# Editing a minibinder against a bacterial GNAT acetyltransferase

The target is a bacterial acetyltransferase of the GNAT family.

Target sequence: MSVLTFRQVAIDDALAEPLVRELTAEYVSRYGPDGHREMSRFPSVDFAPPTGLLILLLADGAPVAGGAYRRYDPDTAEIKRMWTHSAHRRRGHARLVLAELERRAGAAGYWRIHLTTGPRQPEAQALYLAAGYTPQFDPEQPPNGPLAFAKRLTTDPGEARTP

Starting binder: RIRMTAEQLRALIARLERRGATDINVVIDEDAEPDPDGLLEVLVGRRLPGADDDDNPDANWRILPFNLSPADLDEFLR

Computed backbone of the complex, before any changes:
Amino acid sequence: MSVLTFRQVAIDDALAEPLVRELTAEYVSRYGPDGHREMSRFPSVDFAPPTGLLILLLADGAPVAGGAYRRYDPDTAEIKRMWTHSAHRRRGHARLVLAELERRAGAAGYWRIHLTTGPRQPEAQALYLAAGYTPQFDPEQPPNGPLAFAKRLTTDPGEARTP
Amino acid sequence: RIRMTAEQLRALIARLERRGATDINVVIDEDAEPDPDGLLEVLVGRRLPGADDDDNPDANWRILPFNLSPADLDEFLR
Repeated sequence: MSVLTFRQVAIDDALAEPLVRELTAEYVSRYGPDGHREMSRFPSVDFAPPTGLLILLLADGAPVAGGAYRRYDPDTAEIKRMWTHSAHRRRGHARLVLAELERRAGAAGYWRIHLTTGPRQPEAQALYLAAGYTPQFDPEQPPNGPLAFAKRLTTDPGEARTP
Repeated sequence: RIRMTAEQLRALIARLERRGATDINVVIDEDAEPDPDGLLEVLVGRRLPGADDDDNPDANWRILPFNLSPADLDEFLR
């Protein structure tokens, strides 16, 4: 049994440094030198209350995972910056972060979640499908770019829903 | 989120362990204001039993449903 905490932070908080570093490295690996710009593509205020949020999952005060959302439209939050610390993968942390982002987005008044992931990211695709997200593309003719997924939120986390 | 006392949380964890859950995550909301009655808001996750998929490990975790009945708990543990 592992005891963890969530903490909302600004993206420039010292606790968020591992998230920014490791995601930046991943984007550079994926896109070359222009990958540095992915972390600055959206203004920091997009990931701050009241319309957005950045959270970290902490184990003994150390960040082990995190994620964020921003306003996509008045009813829809867009999940961005999903991250699991490279030393702490395969422990269900991403699923916890996703559930907490959904809860907080619902509490903020959103009733839909939108997100995209790369076509060469099968672990992310499997995570979202298992969490009840629906592809917004034809799986037999996937686009050459980002794969979009969406989910309708509930106000009762104890109710199960099939997409 | 589930709201409960620390005693209720311990009882829930013990029940899950008696029913065979071996990998349990408990998250306490650090941003929540202290509750004067000692209630915690928690998120509980557990790994699906028998799952050994190294390619998709986070997809093999489930979050405990809110408003869990005894029958729903048994189903969650399957």

All structures and binding outcomes here are computed predictions, untested by experiment.

1. The starting binder is the first template, the best design so far on which edits are made. What does N25Q+D58E+F66M do, given that binder N25 touches target L4, L96 and the R91 backbone, D58 touches target A94 and the G92 backbone, and F66 grazes target D156? The mutant is predicted to impair binding. It has no reliable pose, so its contacts are unknown. Lengthening N25 and D58 may misalign their hydrogen bonds to the target backbone.

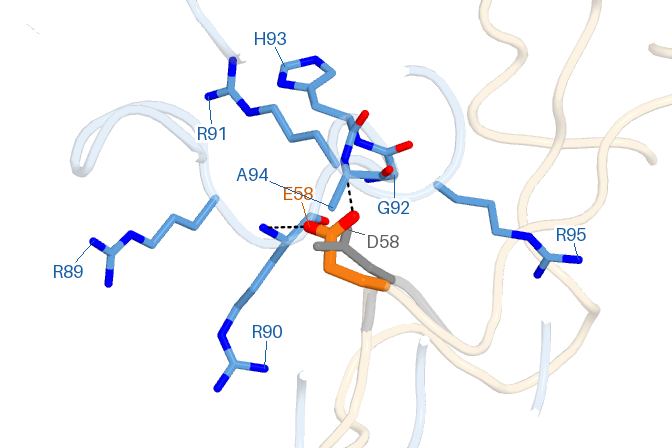
Binder edit D58E, with the old side chain gray, the new one orange, and target residues including G92 and A94 blue. In every panel, a dashed line is a polar contact in that particular model; the text follows the consensus of the predictions, so the two can differ.

2. Binder I24 brushes target M1 and S2, N56 rests on target A126, and N67 has no steady partner. How does I24E+N56V+N67Q fare? It scores far below the template and cannot be placed with confidence. Swapping polar and nonpolar character at two loop sites may be responsible.

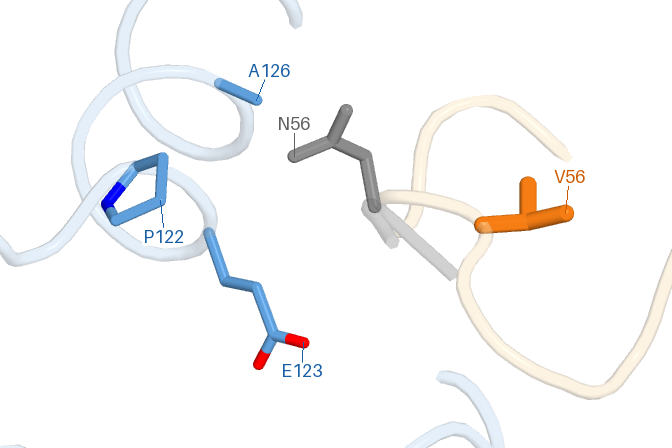
Binder edit N56V beside target P122, E123 and A126.

3. What follows from D58H+A59I+P65A, where binder D58 hydrogen-bonds to the target G92 backbone, A59 meets target A126, and P65 makes no lasting contact? The combination is expected to reduce affinity sharply. No dependable complex emerges, but the loop may need aspartate's short hydrogen-bond acceptor and alanine's small size.

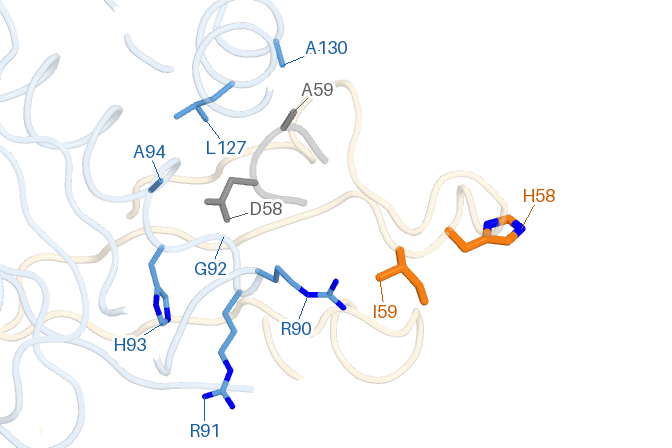
Binder edits D58H+A59I, overlaid on the template's pose, near target G92, A94 and L127.

4. Binder I24 lies lightly against target M1 and S2, V26 touches target M1 and pairs with the L4 backbone, and P57 leans on target R90. What is the effect of I24Q+V26F+P57Y? It is computed to be strongly unfavorable. The pose is uncertain, and the two aromatic rings may be too large for sites that held compact residues.

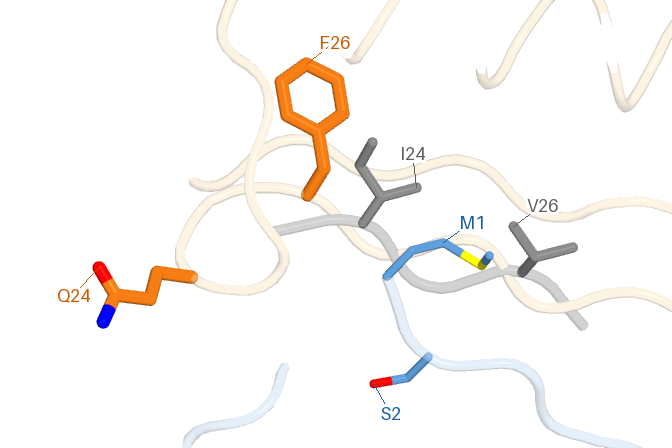
Binder edits I24Q+V26F, overlaid on the template's pose, near target M1 and S2.

5. How does R1Y+V27Q+N56R compare, when binder R1 touches target R103 and forms a salt bridge with E100, V27 nestles among target L4, T5, F6, L57 and L96, and N56 meets target A126? It is expected to hurt greatly, and its placement is unresolved. A plausible cost is burying glutamine's polar amide in a largely hydrophobic patch.

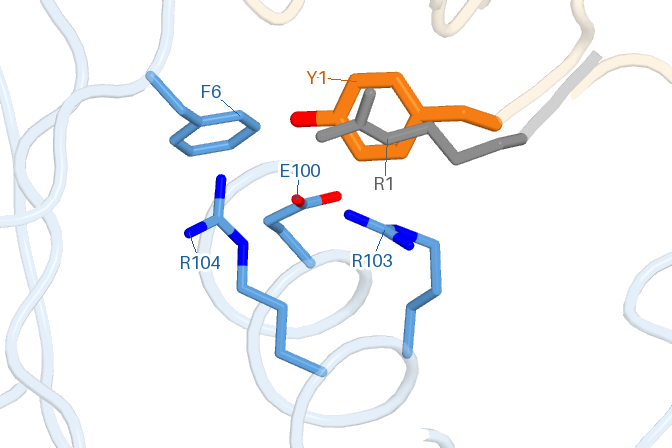
Binder edit R1Y, overlaid on the template's pose, near target E100, R103 and R104.

6. V27F+E30M+D31E changes the same binder valine, along with E30, which rests on target T5, and D31, which skims target F6. What results? This mutant is predicted to impair binding severely. No trustworthy contacts are available, though phenylalanine may overfill the space that valine occupies.

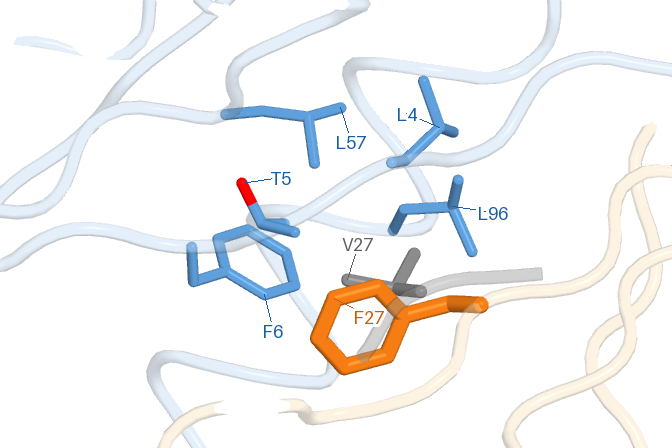
Binder edit V27F among target L4, F6, L57 and L96.

7. What about E17K+V27I+D31F, which adds one carbon to binder V27 in that patch and alters faint contacts with target M1 and F6? It scores below the template, without a settled pose. Even isoleucine may crowd the site, but the two accompanying charge changes could equally be responsible.

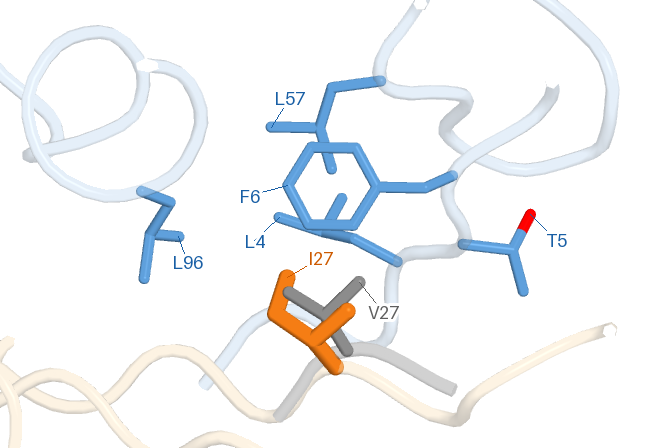
Binder edit V27I among target L4, F6, L57 and L96.

8. Binder loop residues P57, D58 and A59 contact target R90, G92, A94 and A126. How does P57G+D58Y+A59F turn out? The set is computed to be unfavorable, and the binding geometry is unclear. Glycine may loosen a loop that proline restrains, while tyrosine probably cannot reproduce aspartate's hydrogen bond.

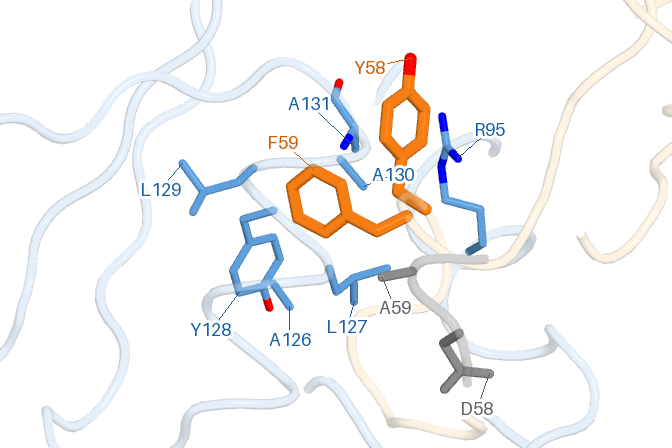
Binder edits D58Y+A59F, overlaid on the template's pose, near target R95, A126 and A130.

9. What happens with R1W+I24L+N25V, given that binder R1 pairs with target E100, I24 grazes target M1 and S2, and N25 hydrogen-bonds to the target R91 backbone? These edits are expected to reduce affinity. No firm pose shows why, but valine has no side-chain group to replace asparagine's hydrogen bond.

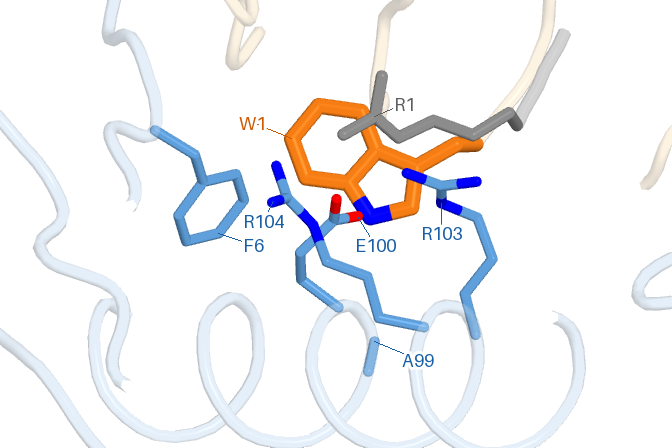
Binder edit R1W, overlaid on the template's pose, near target E100, R103 and R104.

10. Binder V27 sits in the patch around target F6 and L96, P57 touches target R90, and F66 just reaches target D156. Where does V27L+P57D+F66M land? It scores far below the template and has no convincing pose. Leucine keeps position 27 hydrophobic, so its shape may be the problem, as may the loss of the loop proline.

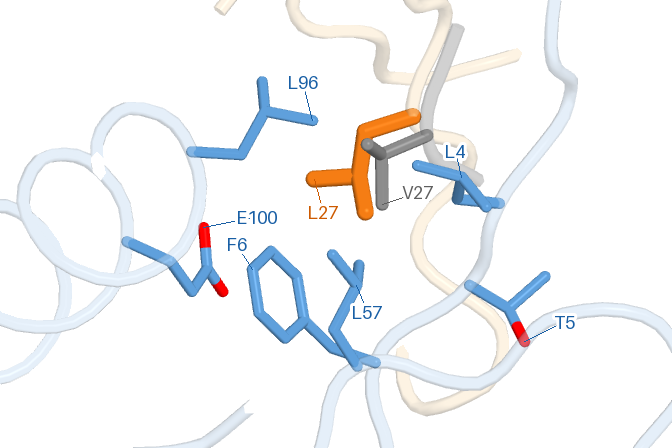
Binder edit V27L among target L4, F6, L57 and L96.

11. Binder L12, in the first helix, has no steady target contact, I28 pairs with the target L4 backbone, and E30 rests on target T5. What does L12F+I28T+E30P do? It is predicted to improve binding greatly and becomes the template. T28 makes backbone hydrogen bonds with both target L4 and F6, P30 keeps the T5 contact, and F12 stays off the interface. Binder R1 releases target E100 and R103, while binder E41 forms a salt bridge with R103, despite lying near the like-charged E100. The binder A59 backbone also gains a hydrogen bond to target R95. Threonine suits strands and proline limits flexibility, so they may stabilize the longer strand pairing, although no edit is tested alone.

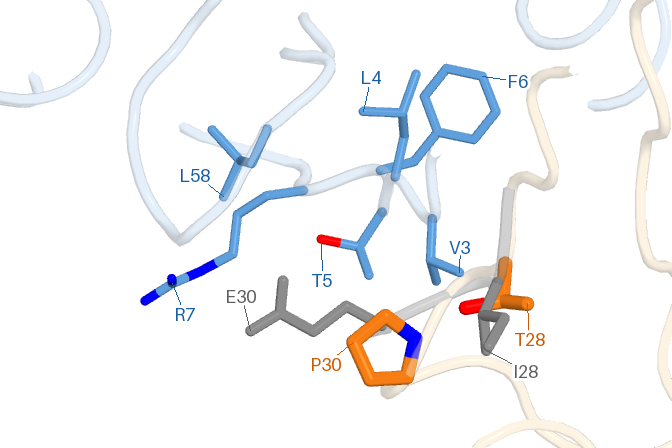
Binder edits I28T+E30P alongside target L4, T5 and F6.

12. In this template, binder E17 grazes target M1, V26 touches M1 and pairs with target S2 and L4, and A59 contacts target R95 and A126. How does E17Y+V26Y+A59D fare? It is expected to hurt badly. The complex is too uncertain to read, but bulk on the pairing strand or a larger, charged residue against target A126 could be at fault.

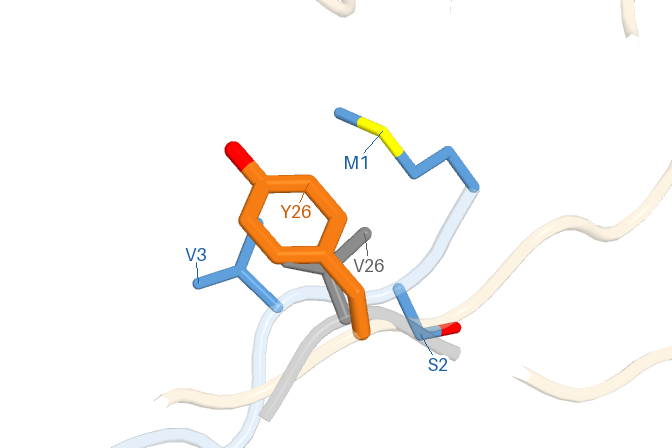
Binder edit V26Y, overlaid on the template's pose, near target M1, S2 and V3.

13. What comes of R46Q+D55A+W61Y, where binder R46 has no steady partner, D55 brushes target E123, and W61, on the third strand, lies against target R91, G92 and R95? The mutant is expected to enhance affinity substantially and is carried forward as the template. Y61 trades target R91 for L96, keeping the G92 and R95 contacts and its backbone hydrogen bond to R95. A55 grazes target R90, and Q46 has no lasting contact. Binder D23 now leans on target R91, and new hydrogen bonds join binder N56 to the target E123 backbone and the binder D58 backbone to target R95. Binder D54 loses its salt bridge with target R90, and D58 leaves target A94. The smaller ring may let the neighboring loop settle, though the three edits share the credit.

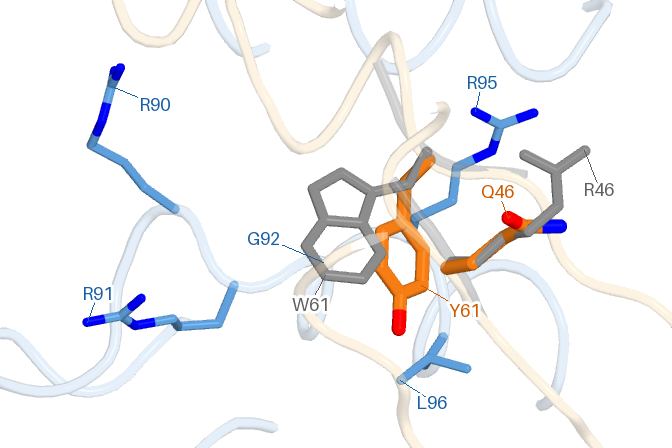
Binder edits R46Q+W61Y, with target R91, G92, R95 and L96.

14. Binder D54 skims target R90, P57 rests on it, and D58 hydrogen-bonds with target G92 and R95. What is the effect of D54W+P57W+D58S? It is computed to be highly unfavorable. The binder shifts: W54 lies on target R90, W57 only grazes target E123, and S58 keeps the R95 bond but exchanges target G92 for A126. Binder T28 also loses its pairing with target F6, suggesting that remodelling this loop disturbs the distant strand.

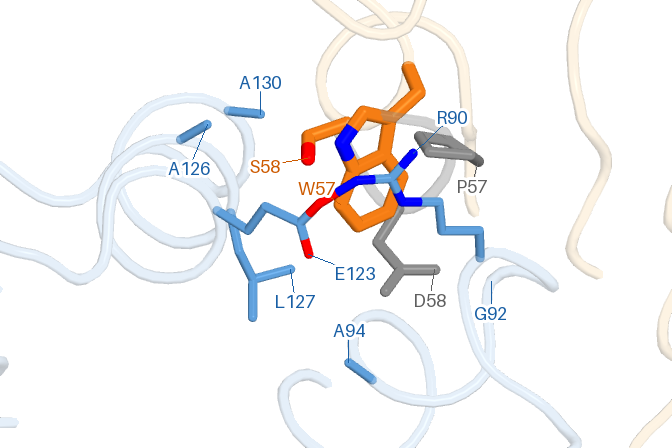
Binder edits P57W+D58S near target R90, G92, E123 and A126.

15. How does D23G+V26F+A59D compare, when binder D23 forms a salt bridge with target R91, V26 touches target M1, and A59 contacts target R95 and A126? It scores far below the template. G23 has no steady contact, F26 keeps its backbone pairing but leaves M1, and D59 stays on A126 without the R95 hydrogen bond. These losses probably outweigh the restored salt bridge between binder R1 and target E100.

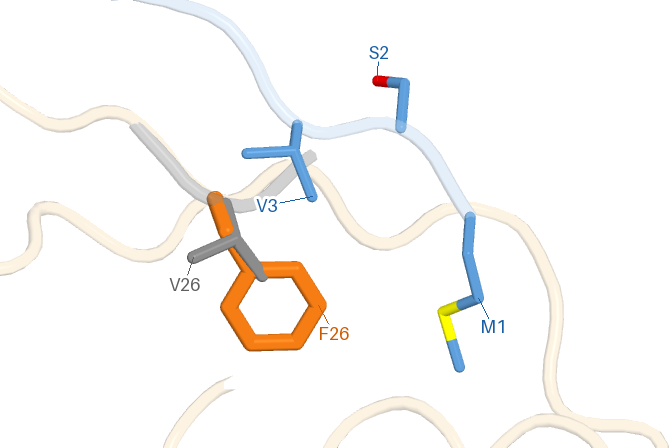
Binder edit V26F beside target M1, S2 and V3.

16. Binder E17 brushes target M1, I24 rests on M1 and pairs with target S2, and D29 forms a salt bridge with target R104 close to E100. What does E17F+I24T+D29S do? It is predicted to impair binding markedly. F17 still only brushes M1, T24 keeps the S2 pairing, and both T24 and binder V26 lose hold of M1. S29 hydrogen-bonds to target E100, but relieving that repulsion apparently does not repay the lost salt bridge and hydrophobic contacts.

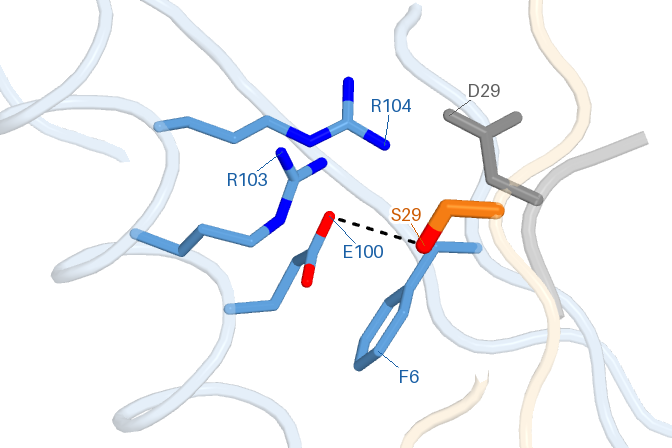
Binder edit D29S near target F6, E100 and R104.

17. What follows from D23W+N25T+N56H, given that binder D23 and N25 engage target R91, and N56 hydrogen-bonds to the target E123 backbone? The mutant is expected to reduce affinity steeply, and no credible pose is found. These polar contacts may depend on the charge of aspartate and the exact reach of asparagine.

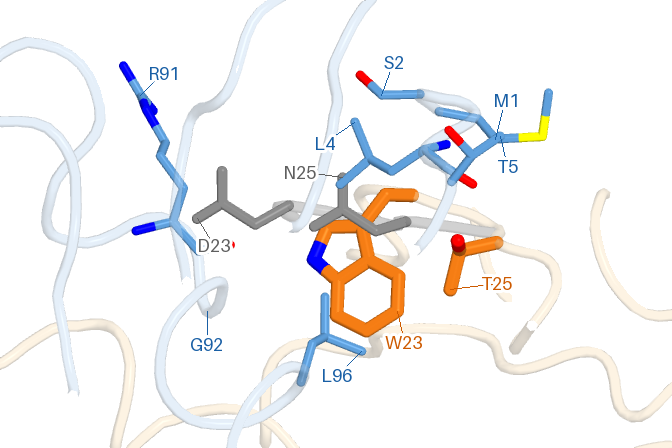
Binder edits D23W+N25T, overlaid on the template's pose, near target L4, R91 and L96.

18. Binder E41 forms a salt bridge with target R103, while D58 and A59 hold their loop against target G92, R95 and A126. How does E41Y+D58Y+A59I turn out? It is computed to be very unfavorable. Its contacts cannot be assigned, but removing two interacting carboxylates and enlarging the alanine are plausible costs.

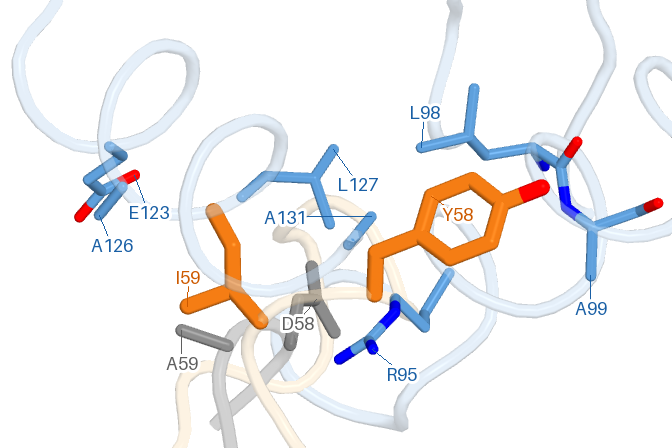
Binder edits D58Y+A59I, overlaid on the template's pose, near target R95, E123 and A126.

The best design is mutant 13, which carries L12F+I28T+E30P+R46Q+D55A+W61Y. It scores far above the starting binder and has a confidently predicted interface.

Final binder: RIRMTAEQLRAFIARLERRGATDINVVTDPDAEPDPDGLLEVLVGQRLPGADDDANPDANYRILPFNLSPADLDEFLR

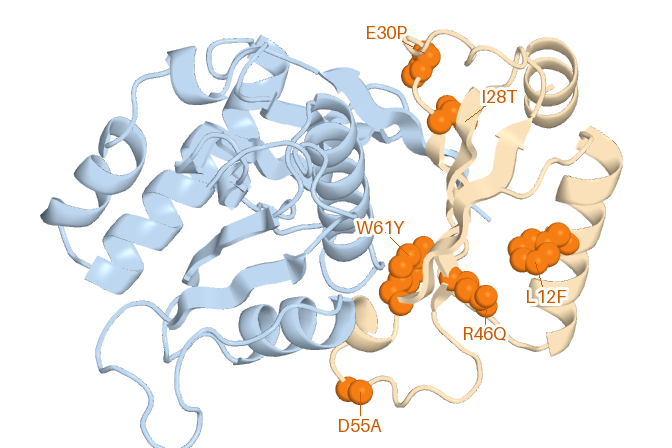
The whole final complex, with the target pale blue, the binder pale orange, and side chains that differ from the start as orange spheres.

Because every mutant combines three edits, preferences at single positions are inferences. The predictions favor a binder strand whose backbone, at positions 24, 26 and 28, pairs with target S2, L4 and F6, with T28 and P30 at its end. They favor compact hydrophobic side chains along it: I24 and V26 against target M1, and V27 against target L4, F6 and L96. Binder L43, Y61 and I63 extend this cover over target F6, R95 and L96.

Around that core, the predictions favor acidic binder residues at 23, 29 and 41, facing target R91, R104 and R103 respectively. Short polar side chains at binder N25, N56 and D58 reach the target backbone, while compact P57 and A59 fit against target R90 and A126. The changes to avoid appear to be enlarging binder positions 26, 27 or 59, replacing P57 or those short polar residues, and giving up the target M1 contacts or the three salt bridges.